User: What surface does this 80-residue minibinder cover on the DUF2750 domain-containing protein from Exiguobacterium?

Target: MKQEELPEGFVTLATNGSGDELGFLKDDRETIYAWWHELDELQVAALSFEAFVEVTQAESDVLETFCERVEENGLVFGLSAEQDEGWAYAPSHVEDTDVLLFFSSRELALACRVKEWADYHVIELPVELFLERWLPNMSDDELLCGLDWSSELVGFEYDPETILEYFE

Starting binder: QSFLDLLLSKGIIYFEINLNDPEVSEYFRNFFGIDEGASSEEIFRSVFESEDEEIVENEEDDELIAYRRGSRLRFRLRLR

Folding the sequences together gives this model.
Amino acid sequence: MKQEELPEGFVTLATNGSGDELGFLKDDRETIYAWWHELDELQVAALSFEAFVEVTQAESDVLETFCERVEENGLVFGLSAEQDEGWAYAPSHVEDTDVLLFFSSRELALACRVKEWADYHVIELPVELFLERWLPNMSDDELLCGLDWSSELVGFEYDPETILEYFE
Amino acid sequence: QSFLDLLLSKGIIYFEINLNDPEVSEYFRNFFGIDEGASSEEIFRSVFESEDEEIVENEEDDELIAYRRGSRLRFRLRLR
Repeated sequence: MKQEELPEGFVTLATNGSGDELGFLKDDRETIYAWWHELDELQVAALSFEAFVEVTQAESDVLETFCERVEENGLVFGLSAEQDEGWAYAPSHVEDTDVLLFFSSRELALACRVKEWADYHVIELPVELFLERWLPNMSDDELLCGLDWSSELVGFEYDPETILEYFE
Repeated sequence: QSFLDLLLSKGIIYFEINLNDPEVSEYFRNFFGIDEGASSEEIFRSVFESEDEEIVENEEDDELIAYRRGSRLRFRLRLR
């Protein structure tokens, strides 16, 4: 069995227990790299460790903004087909499941009427129904939530439980 | 395809911080302005503690876990 080898001069800051490593090169202590053992590949993870940690901050900021707006407005927005064919969703990048799309404003939902959702219309969902029925049912079905995705249809994916915890 | 997408494609990622390595502890001390006499636990808390991050102590596994609510990324320090 051929052993995987880390690049010369690699200093390991962290490991995930599966053979993947996060670290820096002695000659460039600023850039953070990830070594993915299954891919036998070194990739730039971030331009600094602080920037690497900022990814978790961005996820939290999006969640916080969405929840604050929804609480203030009393509504969650989504996109639905004209024939009541259901709520707009996309396949998850993370798990073998679907991501249902939710928006904190009508304007954000309208911006995502692109590609296969171009003919969809904005639908309103009372926040009480979202919290009491939708999120618990989605948790039971192991579905994920996309919150305030951009018009390029990119964004973070959240567990329904994480959203519920914000509202207690 | 960003690094964030690749990270998320592997699910919730736990990274154990390698503070037993003096080069790693020096890296964090220098980068974050941490006292030279700081313990591994003190370094970990200084690096990850902020108003929006939680550090949870798991006494059963003798470890600290740092995470931000809403993020799937976790950092771990084994205390033993």

Model: It covers an exposed strand edge and hydrophobic patches on neighbouring strands and helices, bordered by acidic residues. All structures and changes in binding described here are computed, not measured. Each variant is compared with the baseline, the best design so far.

User: What does the binder mutation p.Phe28Arg do?

Model: Phe28, in helix 2, rests against target Leu13 and Phe49. The variant ranks far lower. No reliable binding pose emerges, probably because a charge suits this hydrophobic patch poorly.

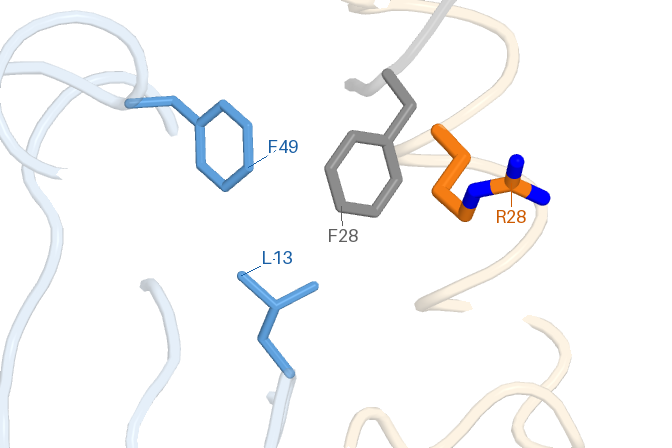
Binder p.Phe28Arg, with the old side chain gray, the new one orange, and target Leu13 and Phe49 blue. These views use one predicted model apiece and draw its polar contacts as dashes; the discussion ignores those that don't recur across predictions.

User: What about p.Phe3Tyr with p.Phe75Asn?

Model: Phe3 in helix 1 contacts target Ala34, Trp36, Ala45 and Phe52, while Phe75 in strand 4 also meets Phe52. The pair underperforms badly in silico. Its placement is uncertain; added polarity may disrupt the packing, but neither mutation is isolated.

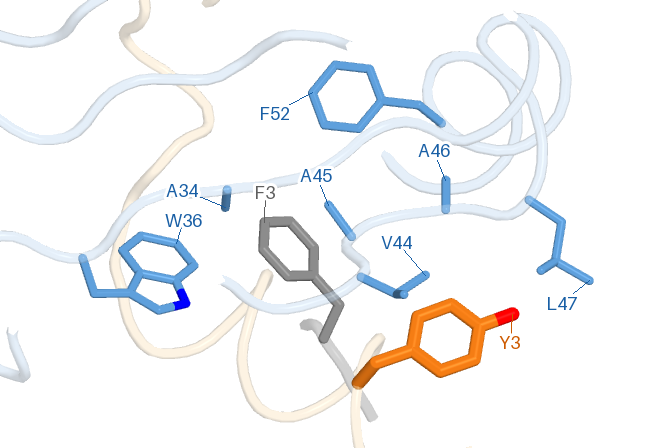
Binder p.Phe3Tyr beside target Ala34, Trp36, Ala45 and Phe52.

User: And p.Val24Phe with p.Arg72Trp?

Model: Val24 in helix 2 touches target Leu13, and loop residue Arg72 forms a salt bridge with target Glu95. The modelled interface deteriorates sharply. No dependable pose remains, so crowding and the lost charge are only possible causes.

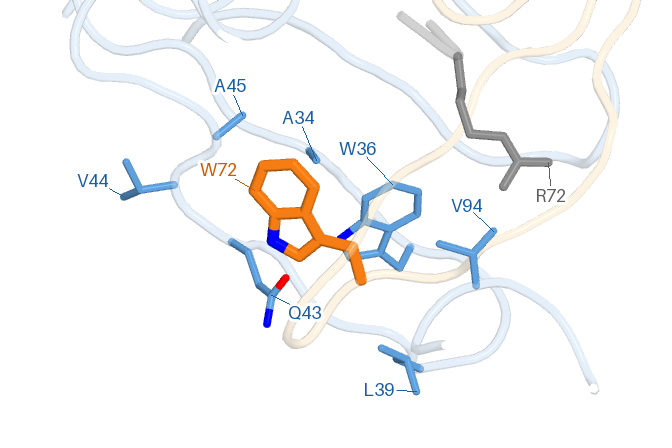
Binder p.Arg72Trp, overlaid on the earlier pose, with target Trp36, Leu39 and Val94.

User: How does p.Ser9Asn with p.Phe31Arg fare?

Model: Ser9 in helix 1 grazes target His93 and Val94; Phe31 in helix 2 lies against target Glu50. This variant ranks higher and becomes the baseline. Asn9 hydrogen-bonds to His93, and Arg31 forms salt bridges with target Glu30 and Glu50. Arginine plausibly suits this acidic rim, though either mutation could contribute.

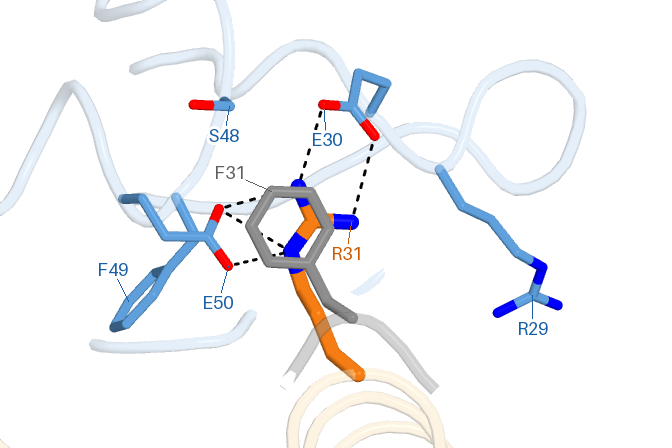
Binder p.Phe31Arg near target Glu30 and Glu50.

User: What follows from p.Arg31His with p.Arg69Trp?

Model: Arg31 holds those salt bridges, while loop residue Arg69 touches target Tyr166 and bonds through its backbone to target Ser60. The variant ranks lower. His31 hydrogen-bonds to Glu50, and Trp69 adds contacts including target Leu63, Glu64 and Glu165. These may fail to repay the lost charge pairing.

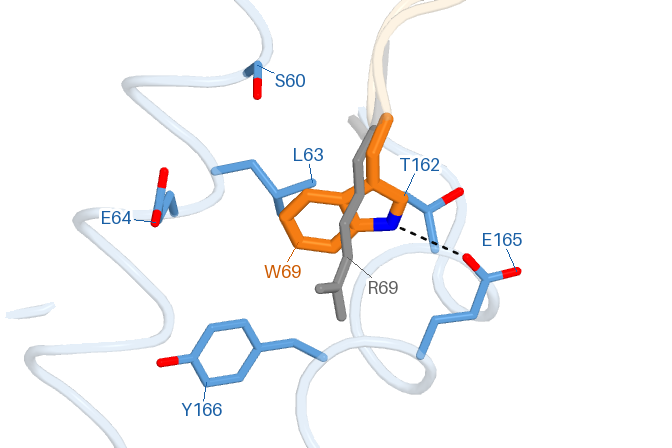
Binder p.Arg69Trp with target Leu63, Glu64, Glu165 and Tyr166.

User: And p.Leu6Tyr alone?

Model: Leu6 in helix 1 only brushes target Trp36 and Gln43. The mutation is predicted to stabilize the complex and is kept. Tyr6 settles against Trp36, as does binder Gln1, although binder Lys10 loses that contact. The larger aromatic side chain probably covers the tryptophan better.

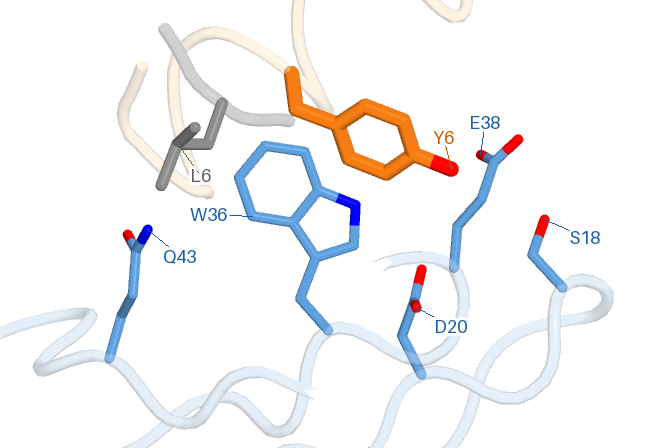
Binder p.Leu6Tyr beside target Trp36 and Gln43.

User: What about p.Tyr14Phe with p.Arg31Phe?

Model: Tyr14 in strand 1 skims target Thr15, Asn16 and Gly17; Arg31 pairs with target Glu30 and Glu50. The variant ranks much lower. Phe14 stays peripheral, while Phe31 merely grazes target Arg29. The lost salt bridges are the likelier cause, though the missing hydroxyl could matter too.

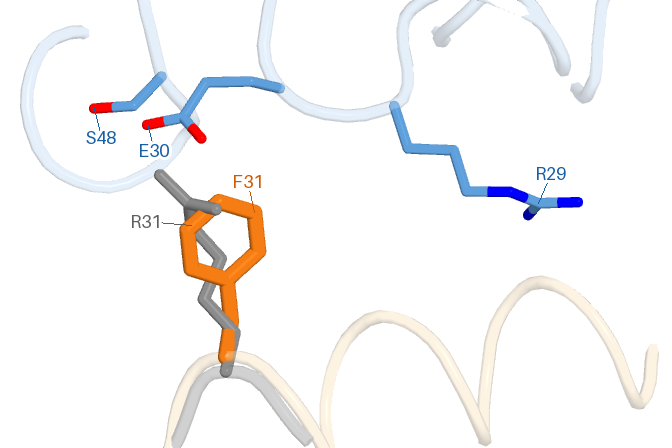
Binder p.Arg31Phe near target Arg29 and Glu30, with the old binder overlaid on the new pose.

User: How about p.Asn9Ser with p.Glu51Val?

Model: Asn9 touches target His93, and Glu51 in helix 3 has no consistent partner. The ranking is essentially unchanged, so neither is kept. Ser9 meets target Val94, and Val51 meets target Glu50 and Val53. The effects could be small or could cancel.

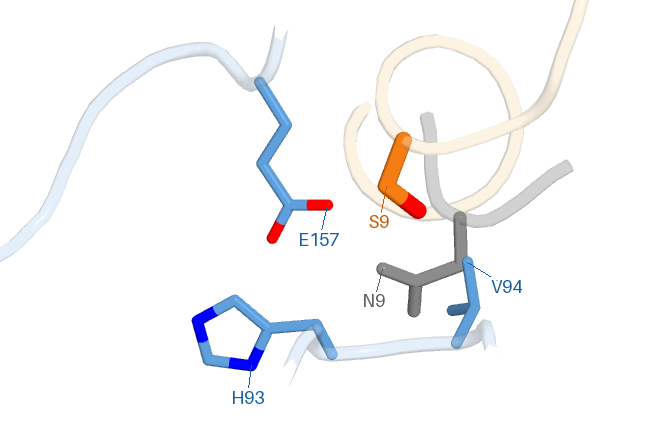
Binder p.Asn9Ser with target His93, Val94 and Glu157.

User: And p.Phe3Ile with p.Asn9Leu?

Model: Phe3 now sits against target Asp20, Ala34 and Trp36, its backbone bonded to Gln43; Asn9 contacts target His93. The pair underperforms in silico. Ile3 touches target Trp36 and Ala45 without the backbone bond, and Leu9 makes little contact. Losing the ring may loosen helix 1, but the blame cannot be divided.

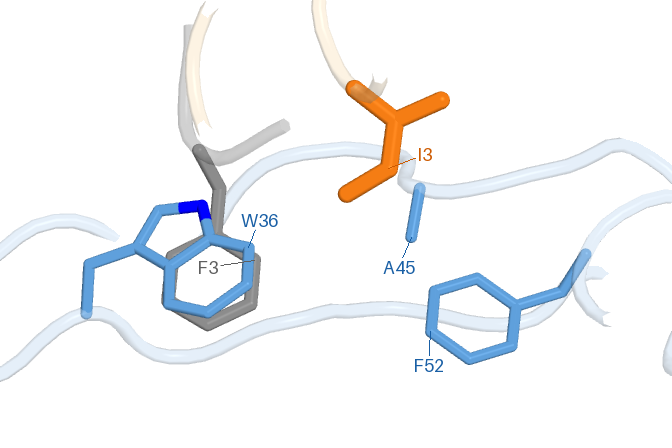
Binder p.Phe3Ile near target Trp36, Ala45 and Phe52, with the old binder overlaid on the new pose.

User: What happens with p.Phe3Arg and p.Asn18Leu?

Model: Phe3 occupies the target's Trp36 patch, while loop residue Asn18 hydrogen-bonds to the backbone of target Thr12 and Leu13. Together they are predicted to destabilize the complex greatly. The binder cannot be placed reliably, perhaps because arginine brings charge into a largely nonpolar site and leucine's side chain cannot hydrogen-bond.

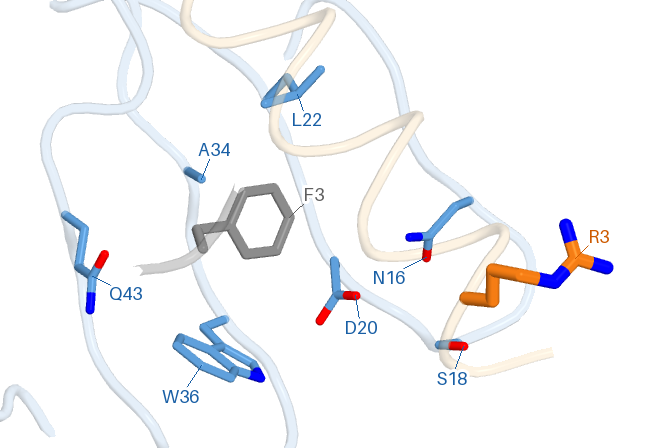
Binder p.Phe3Arg, overlaid on the earlier pose, with target Asp20, Ala34 and Trp36.

User: What does p.Phe15Ile do?

Model: Phe15 in strand 1 spans target Ala14, Thr15, Asn16, Leu22 and Phe52. The modelled interface deteriorates. Ile15 retains only Asn16, suggesting that a shorter, branched side chain cannot fill the ring's space.

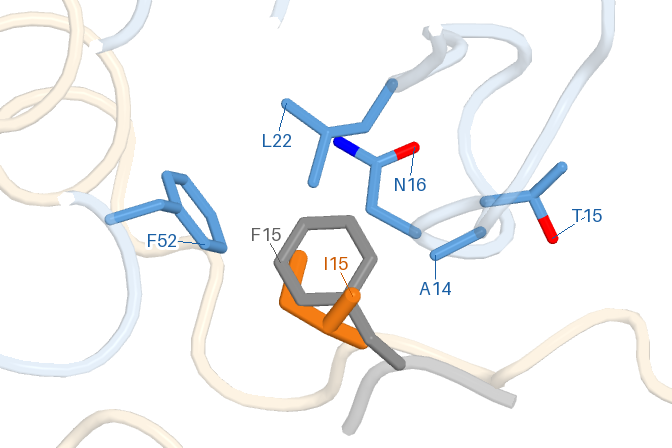
Binder p.Phe15Ile among target Ala14, Asn16, Leu22 and Phe52.

User: And p.Glu53Leu?

Model: Binder Glu53, in a loop, lightly touches target Val53. The variant ranks about level, and the baseline stays. Leu53 rests more fully on that valine, apparently too little to matter alone.

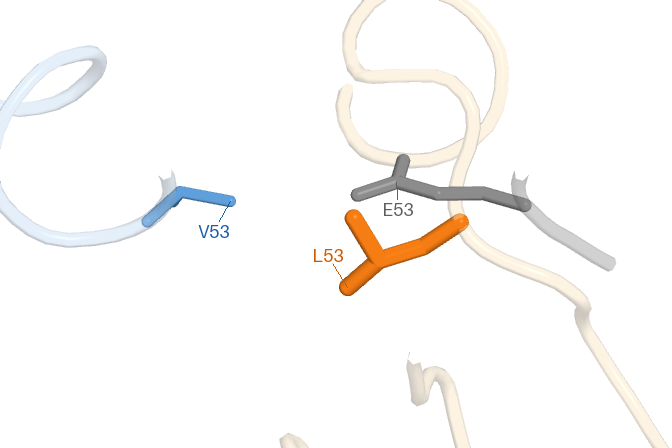
Binder p.Glu53Leu beside target Val53.

User: What about p.Phe3Tyr with p.Asn9Thr?

Model: Phe3 contacts target Asp20, Ala34 and Trp36, and Asn9 target His93. Predicted binding holds steady, so neither is adopted. Tyr3 keeps that packing and hydrogen-bonds to Asp20, while Thr9 meets target Glu157, Asp159 and Thr162. This tolerance points toward p.Phe75Asn in the earlier pairing, although the background differs.

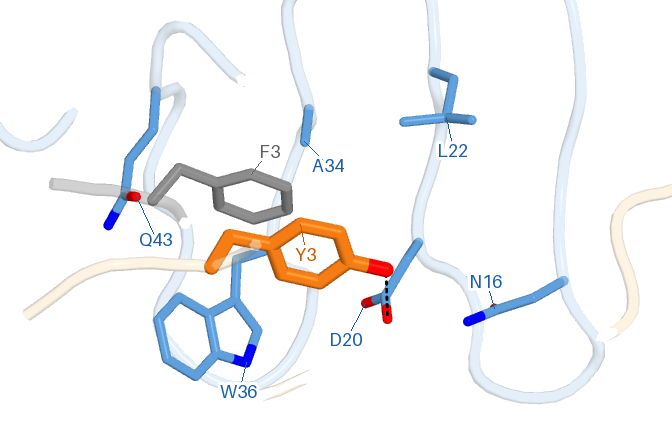
Binder p.Phe3Tyr with target Asp20, Ala34 and Trp36.

User: How does p.Glu16Pro with p.Arg31Phe fare?

Model: Glu16 in strand 1 pairs backbone to backbone with target Thr15; Arg31 bridges target Glu30 and Glu50. The variant underperforms severely in silico. No trustworthy pose results. Proline lacks an amide hydrogen and may break the strand pairing, while phenylalanine cannot form salt bridges.

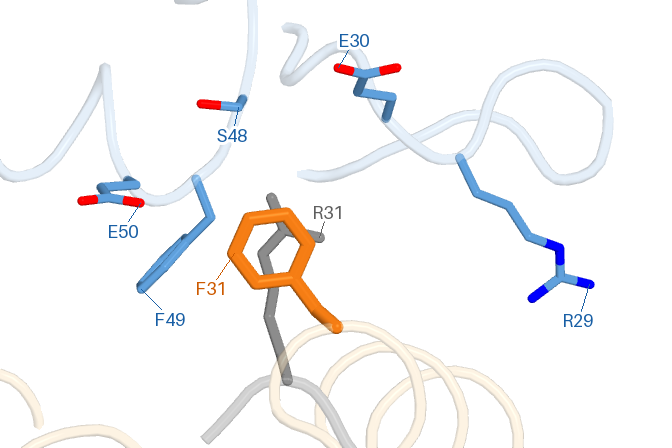
Binder p.Arg31Phe near target Glu30, Phe49 and Glu50.

User: And p.Tyr27Met with p.Arg69Gln?

Model: Tyr27 in helix 2 lies on target Leu13 and Phe24, and Arg69 on target Tyr166. The modelled interface deteriorates greatly. The binder shifts, with Met27 touching target Phe24, Arg29 and Phe49, and Gln69 lacking a stable partner. Either lost contact, Leu13 or Tyr166, might contribute.

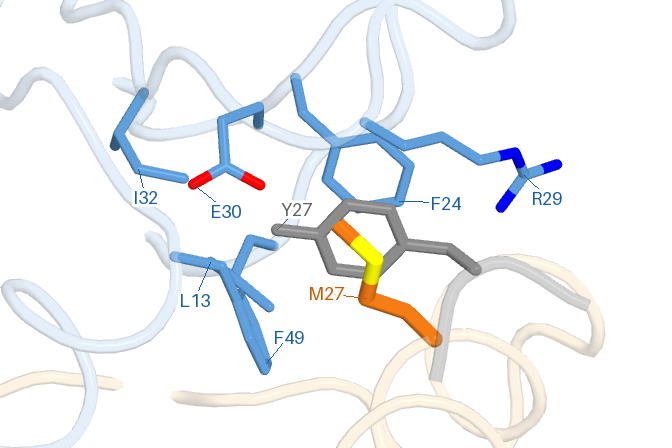
Binder p.Tyr27Met among target Leu13, Phe24, Arg29 and Phe49.

User: What about p.Glu51Val with p.Glu53Leu?

Model: Glu51 has no lasting contact, and Glu53 grazes target Val53. The pair outperforms the baseline in silico and is carried forward. Both new side chains meet Val53, and Leu53 also reaches target Gln57. Since Leu53 alone is neutral, Val51 seems to contribute, perhaps by extending the hydrophobic cover and removing a negative charge near target Glu50.

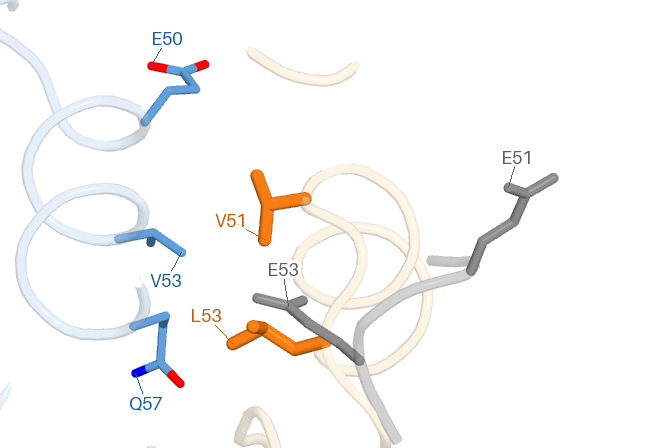
Binder p.Glu51Val and p.Glu53Leu near target Glu50, Val53 and Gln57, with the old binder overlaid on the new pose.

User: What does p.Phe28Leu do?

Model: Phe28 still contacts target Leu13 and Phe49. The ranking is about the same, so phenylalanine stays. Leu28 keeps only Leu13. Given the arginine result, hydrophobic character seems to matter more here than aromaticity.

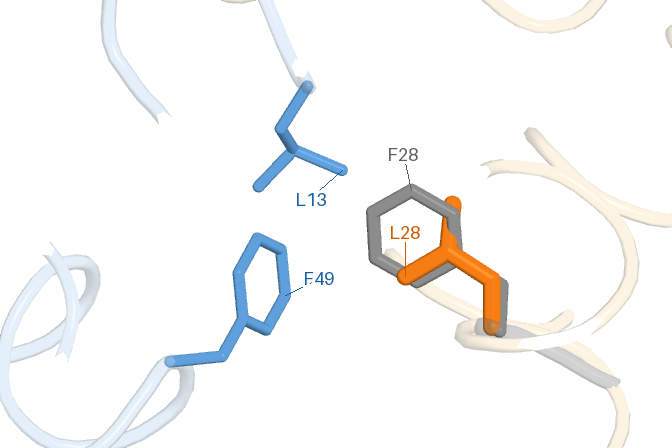
Binder p.Phe28Leu near target Leu13 and Phe49, with the old binder overlaid on the new pose.

User: Which design ranks highest overall?

Model: The one carrying p.Leu6Tyr, p.Ser9Asn, p.Phe31Arg, p.Glu51Val and p.Glu53Leu. It ranks far above the start, with a confidently predicted interface.

Final binder: QSFLDYLLNKGIIYFEINLNDPEVSEYFRNRFGIDEGASSEEIFRSVFESVDLEIVENEEDDELIAYRRGSRLRFRLRLR

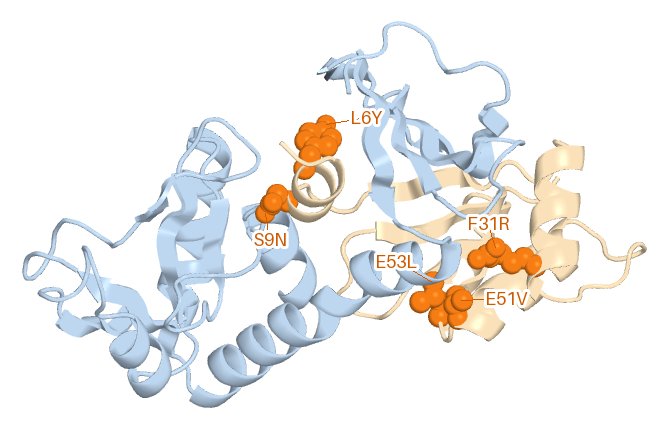
The final complex, with the target pale blue, the binder pale orange and side chains that differ from the start as orange spheres.

User: What does this target want from a binder?

Model: The predictions favor hydrophobic packing around a paired strand. Binder Glu16 and Asn18 hydrogen-bond to the target's strand edge, with the Phe15 ring alongside. Aromatics at binder positions 3 and 6 cover target Trp36. Binder Tyr27 and a hydrophobic residue at 28 cover target Leu13, while binder Phe75 meets target Phe52. At the rim, the favored choices are arginine at 31, facing target Glu30 and Glu50, and nonpolar residues at both 51 and 53, around target Val53. Binder position 9 appears more permissive.

The predictions disfavor arginine at 28 and isoleucine in place of the ring at 15. With less certainty, because the mutations come in pairs, they also argue against proline in the paired strand, extra bulk at 24 or 72, and giving up Asn18, Arg31 or the rings at 3, 27 and 75.